Side-chain replacements in a minibinder against RNA polymerase subunit F

The target is subunit F of the DNA-directed RNA polymerase from Candidatus Pacearchaeota, or possibly one domain of it. The site spans a strand near its N-terminus, several helices and the adjoining loops, and it mixes hydrophobic and charged surfaces.

Target sequence: MILDMKPVSLAEVKEIIKNMDEKKSLEDYLKKFNKLSNEKADKLKESVKGLDNPKIREDDFIKLADFVPKTSEDINKIFNDVSLNEEEINALLEILKEY

Starting binder, 94 residues: MLRIPKLLGPLAEFGLVQFYPVKTKEGTSLVTSVEVFPKKGKNKKEVQRFFIYYDGKDLYIQKVEKRSFKPLEKPKKVSNKELLEYLENVRKKQ

Backbone model:
Amino acid sequence: MILDMKPVSLAEVKEIIKNMDEKKSLEDYLKKFNKLSNEKADKLKESVKGLDNPKIREDDFIKLADFVPKTSEDINKIFNDVSLNEEEINALLEILKEY
Amino acid sequence: MLRIPKLLGPLAEFGLVQFYPVKTKEGTSLVTSVEVFPKKGKNKKEVQRFFIYYDGKDLYIQKVEKRSFKPLEKPKKVSNKELLEYLENVRKKQ
Repeated sequence: MILDMKPVSLAEVKEIIKNMDEKKSLEDYLKKFNKLSNEKADKLKESVKGLDNPKIREDDFIKLADFVPKTSEDINKIFNDVSLNEEEINALLEILKEY
Repeated sequence: MLRIPKLLGPLAEFGLVQFYPVKTKEGTSLVTSVEVFPKKGKNKKEVQRFFIYYDGKDLYIQKVEKRSFKPLEKPKKVSNKELLEYLENVRKKQ
């Protein structure tokens, strides 16, 4: 039974799996796909929080830190359940270009 | 025992892959979430979310609501091959 679900970034998954059995598949995945250190992921999350946009939730902060999208097309793929206007997308892109 | 799907790289080809730690009687486990993008990508509201996880020895896939994670279907027991075929069929139908 699932009692509590909070998303974790790929950077955080690395710490969770340190003591797991059968972790090779995830380690291979993280080597290929993890882009940001924990420090940079946290900094990115705080910058996005600073926008004070109620459409952007905890799950979305994690997706942004994992995928570091660089285009509006990629932003819209991440925000597939809300509609962001041009100004909102551009605000995200301005933050993301620093990463 | 905590287990993770072995085909994580191929799963990323379908869309967004995320991991959700969950607490179980046996300790912390990781549920793999896949948001499957349509091939043509015109309507982002057509993106579907699936949870992929082990329950004992068996691997399951379950469609869930994108934000609430409420189950939309009963979990389906799948092999690794069946998992990829299932997701490919989802992507083709979107």

All structures and outcomes here are computed predictions, and none is a laboratory measurement. Each step makes a replacement in the reference, the best design so far, and is compared with it.

Step 1 is Q18E, and the binder's predicted hold on the target loosens. Gln18, in the binder's first strand, hydrogen bonds to target Asp59 and rests against target Lys63. With glutamate, the binder cannot be placed reliably, so there are no new contacts to read. A negative charge beside that aspartate is a plausible cost.

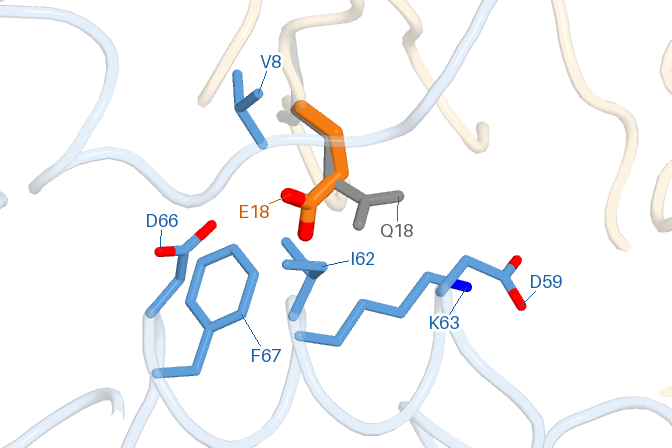
Q18E, with the old side chain in gray, the new one in orange, and target residues including Asp59, Ile62 and Lys63 in blue. The close-ups each come from a single predicted structure, whose polar contacts are dashed; the text follows the consensus of the predictions, so the two can differ.

Step 2, K66R, is predicted to make little difference to binding. In a binder loop, Lys66 hydrogen bonds to the backbone of target Asn80. Arginine also bonds to that residue and lies against target Asp81, but binder Glu35 loses its own bond to the asparagine. The exchange seems even, and lysine stays.

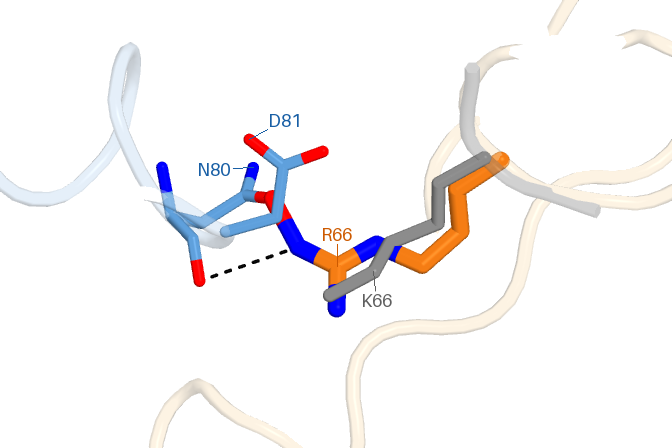
K66R beside target Asn80 and Asp81.

Step 3 gives the L2F variant, expected to bind about as well as the reference. Either side chain at this binder loop position touches target Met20. The larger ring finds no further partner, and leucine stays.

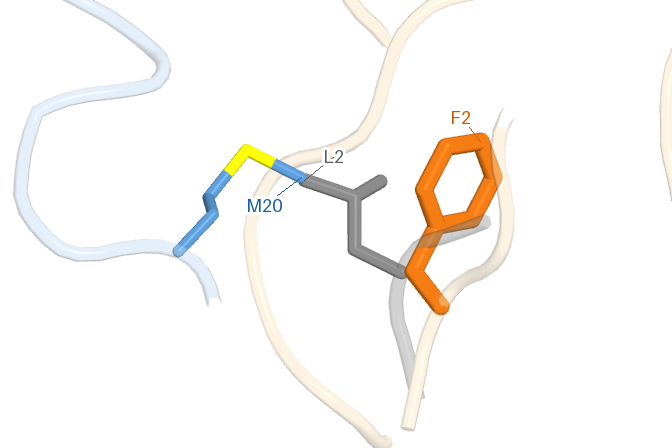
L2F beside target Met20.

With Q18K in step 4, the modelled grip weakens. Glutamine's contacts with target Asp59 and Lys63 give way to a complex too uncertain to interpret. Lysine could in principle pair with the aspartate, but it also brings positive charge near the target lysine. Neither charge appears to suit this position.

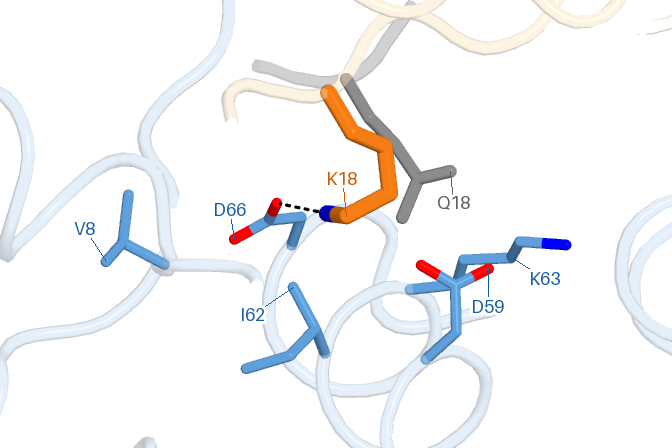
Q18K among target Val8, Asp59, Ile62, Lys63 and Asp66.

Step 5, Q18N, is predicted to impair binding, again with no dependable placement of the binder. Asparagine keeps the amide but is one carbon shorter and may fall short of target Asp59. Together, the replacements at binder position 18 suggest a need for both glutamine's reach and its neutral polar tip. The starting design remains the reference.

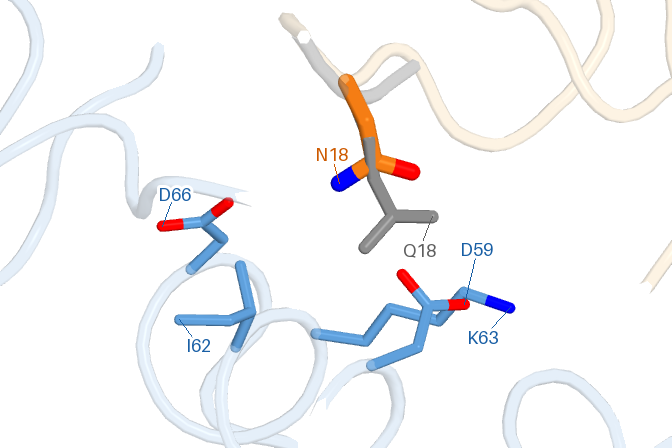
Q18N among target Asp59, Ile62, Lys63 and Asp66.

In step 6, the L7N variant is computed to be a stronger binder than the reference. Neither residue at this binder loop position keeps a consistent contact with the target, although binder Leu2 now reaches target Ile17. The loop may settle differently, but the contacts offer no direct explanation. L7N is carried forward.

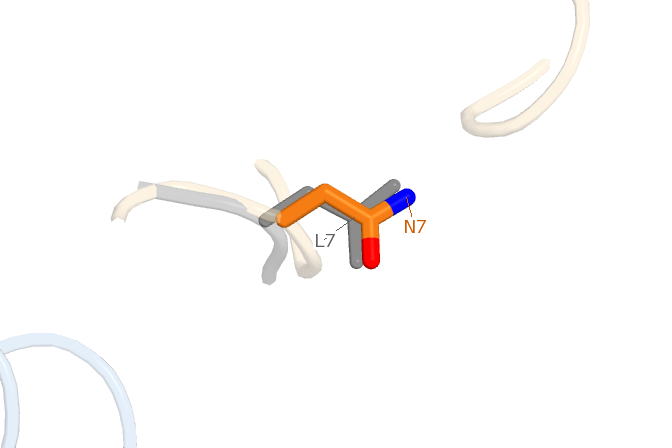
L7N, with no target residue near enough to be drawn.

With R67E in step 7, the predicted hold is essentially unchanged. Binder loop residue Arg67 forms salt bridges with target Asp60 and Asp81 while lying against the like-charged target Arg57. Glutamate reverses this, pairing with the target's Arg57 and sitting near its Asp81. Elsewhere, binder Pro5 gains a backbone hydrogen bond to target Ser25 as binder Ile4 leaves that serine. Binder Gln18 meets target Pro7, but it and binder Tyr20 lose their bonds to target Asp59. Gains and losses may cancel at this mixed patch, and arginine stays.

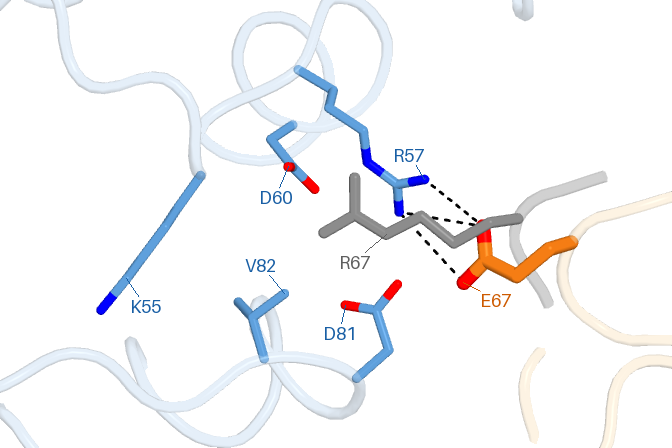
R67E among target Lys55, Arg57, Asp60, Asp81 and Val82.

Step 8, P21L, is predicted to improve binding greatly. Pro21, in the binder's first strand, sits against target Val8 and Ile16, but proline has no backbone NH to donate. Leucine keeps the contact with target Ile16 and forms a backbone-to-backbone hydrogen bond with target Lys6. Further along, binder Lys23 now pairs its backbone with target Leu3 and Asp4 and rests on the latter. Binder Leu2 and Val31 lose touch with target Ile17 and Met5, respectively. The likely reason for the gain is that removing proline lets the binder and target strands pair over a longer stretch. P21L joins the reference.

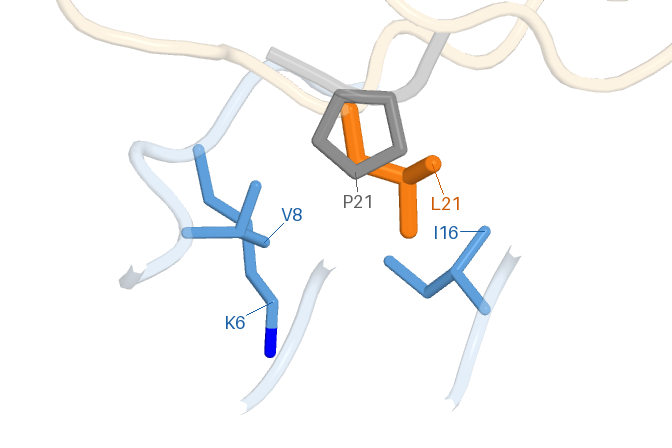
P21L beside target Lys6, Val8 and Ile16.

Against this new reference, the L21M variant of step 9 is modelled as an equally good binder. Methionine retains the backbone bond to target Lys6 and the contact with target Ile16, and also touches target Val8. The tie supports the idea that the backbone matters more here than the exact hydrophobic side chain. Leucine stays.

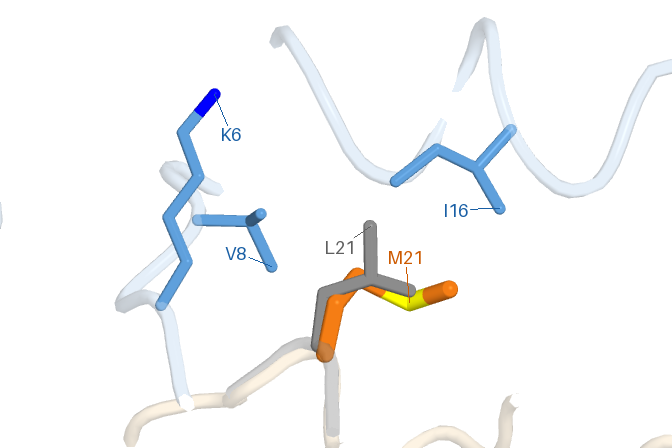
L21M beside target Lys6, Val8 and Ile16.

With V17A in step 10, the computed hold loosens. Val17, in the binder's first strand, only grazes target Tyr29 and Phe67, as does alanine. However, the neighbouring binder Leu16 loses contact with target Lys63 and Ile78, while binder Leu8 gains a backbone bond to target Ser25. Valine may help seat this part of the strand, and it is retained.

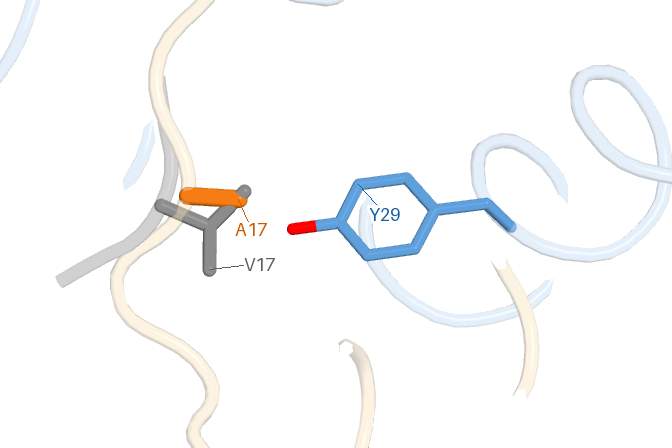
V17A beside target Tyr29.

Step 11, E35L, is expected to impair binding. Glu35, in the binder's second strand, makes a salt bridge with target Lys63 and a hydrogen bond to target Asn80, despite lying near target Asp59. Leucine merely brushes the lysine and asparagine, and binder Lys66 loses contact with target Asp81. The polar bonds appear to be worth more than relief from the nearby negative charge, so glutamate stays.

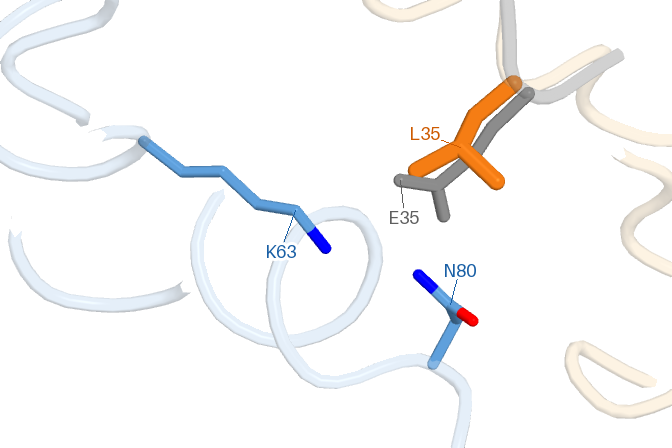
E35L beside target Lys63 and Asn80.

In step 12, the I4L variant is predicted to bind more weakly than the reference. Both isomers at this binder loop position meet target Leu26. With leucine, though, binder Phe19 no longer touches that residue, and binder Lys66 parts from target Asp81. Isoleucine's branching may fit the hydrophobic cluster better, and it is retained.

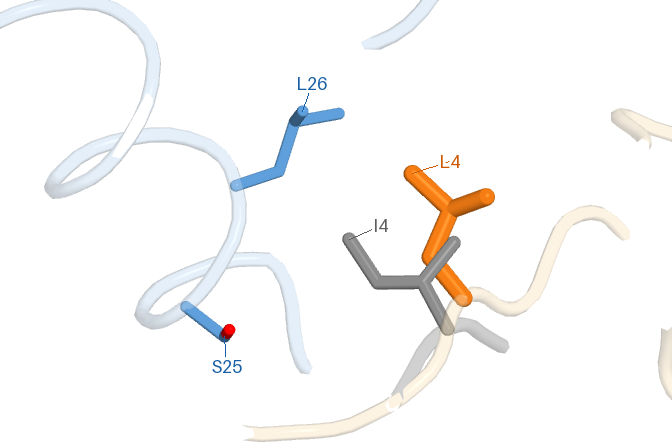
I4L beside target Ser25 and Leu26.

With V17F in step 13, the modelled hold slackens. Phenylalanine makes fuller contact with target Tyr29 than valine does, and binder Leu8 gains a backbone bond to target Ser25, while binder Lys66 loses target Asp81. These contacts do not clearly explain the result. Since a smaller and a larger residue both fare worse, valine's size and preference for strands may be what matters. The reference stands.

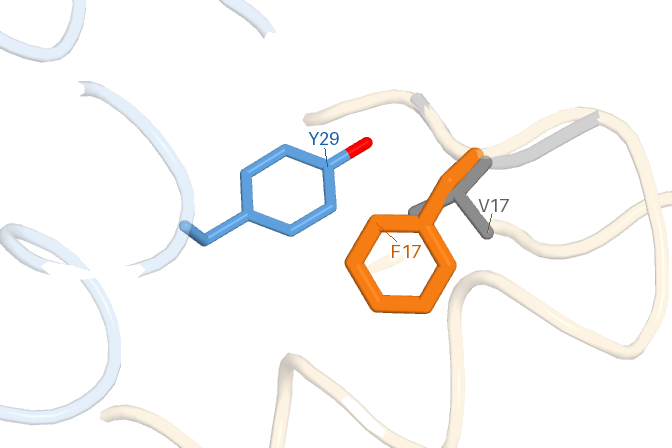
V17F beside target Tyr29.

Step 14, T24W, leaves predicted binding about the same. Thr24, in the binder's first strand, lies against target Met1, whereas tryptophan lies against target Ile2. The added bulk seems only to trade partners at the tip of the target chain, and threonine stays.

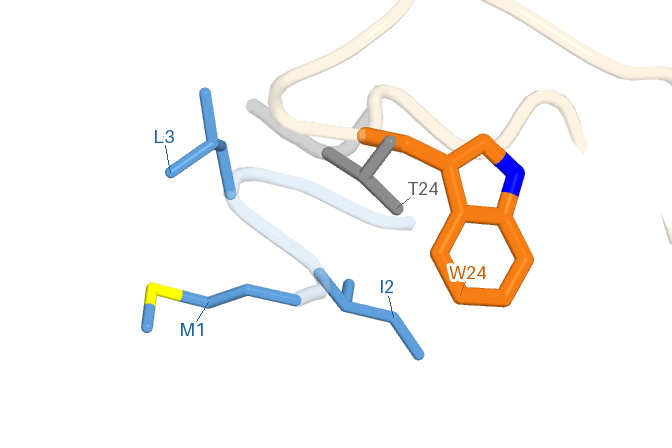
T24W beside target Met1, Ile2 and Leu3.

In step 15, the P5L variant is expected to bind about as well as the reference. Binder Pro5 has only a glancing contact with target Ser25, and leucine makes a backbone hydrogen bond to it. This proline sits in a loop, and its removal adds no strand pairing, which may be why it matters little. Proline stays.

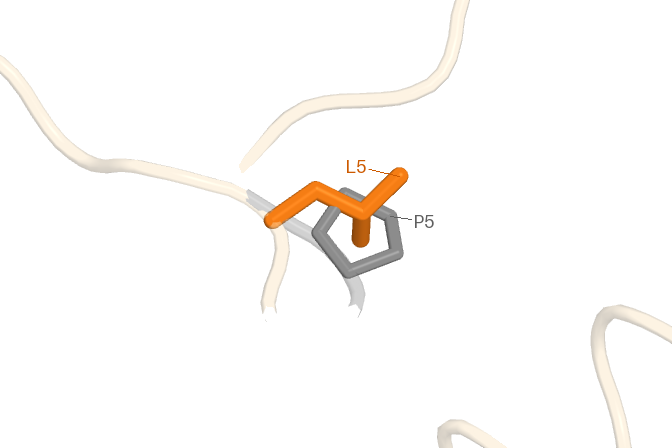
P5L, with no target residue close enough to appear.

With F69L in step 16, the predicted hold tightens. Both side chains at this binder loop position touch target Met5. The new contacts appear elsewhere, between binder Gln18 and target Ile62 and between binder Leu21 and target Lys6. The smaller residue may let the binder's first strand settle closer. F69L is carried forward.

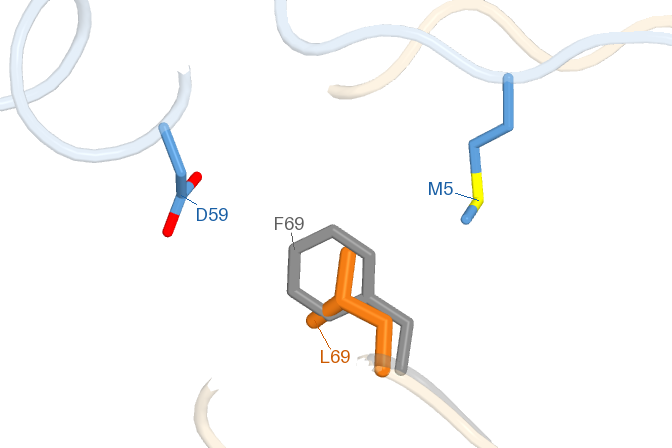
F69L beside target Met5 and Asp59.

Step 17, K23N, is computed to make no appreciable difference to binding. Both residues, in the binder's first strand, pair through their backbone with target Leu3 and Asp4 and rest against the aspartate. Asparagine adds a hydrogen bond to it without evident benefit, which suggests that backbone pairing does most of the work. Lysine stays.

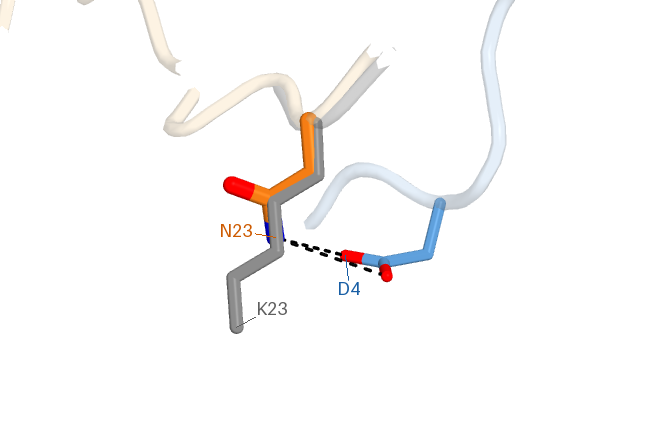
K23N beside target Asp4.

The best design overall carries L7N, P21L and F69L. It is predicted to bind far better than the starting design, and its interface is modelled with confidence.

Final binder sequence: MLRIPKNLGPLAEFGLVQFYLVKTKEGTSLVTSVEVFPKKGKNKKEVQRFFIYYDGKDLYIQKVEKRSLKPLEKPKKVSNKELLEYLENVRKKQ

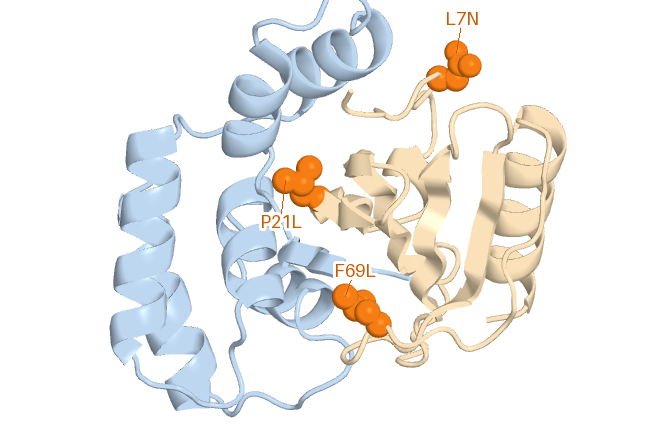
The whole final complex, with the target in pale blue, the binder in pale orange, and the side chains changed by L7N, P21L and F69L as orange spheres.

Above all, the predictions favor a binder strand that pairs with the target's backbone from Leu3 to Val8, through binder positions 19, 21 and 23. Position 21 appears to need a free backbone NH, with leucine and methionine serving equally, while position 23 accepts lysine or asparagine. Around this pairing, binder Tyr20, Val22, Phe51 and Leu69 gather on target Met5, and leucine is preferred to phenylalanine at position 69.

On the helices, binder Ile4, Leu8 and Phe19 cover the patch around target Leu26 and Tyr29, and binder Leu16 meets target Phe67 and Ile78. Of these binder residues, only Ile4 is tested by replacement. The predictions favor beta-branched side chains at binder positions 4 and 17, isoleucine and valine respectively. They also favor asparagine over leucine at binder position 7, which in the final model makes a backbone hydrogen bond to target Ser25.

At the polar patch formed by target Asp59, Lys63 and Asn80, the favored binder residues are glutamine at 18 and glutamate at 35. Binder positions 2, 5, 24, 66 and 67 tolerate the replacements tried. The choices to avoid in the binder, as far as predicted binding goes, are proline at 21, a charged or shortened side chain at 18, a much smaller or larger one at 17, and leucine at 4 or 35.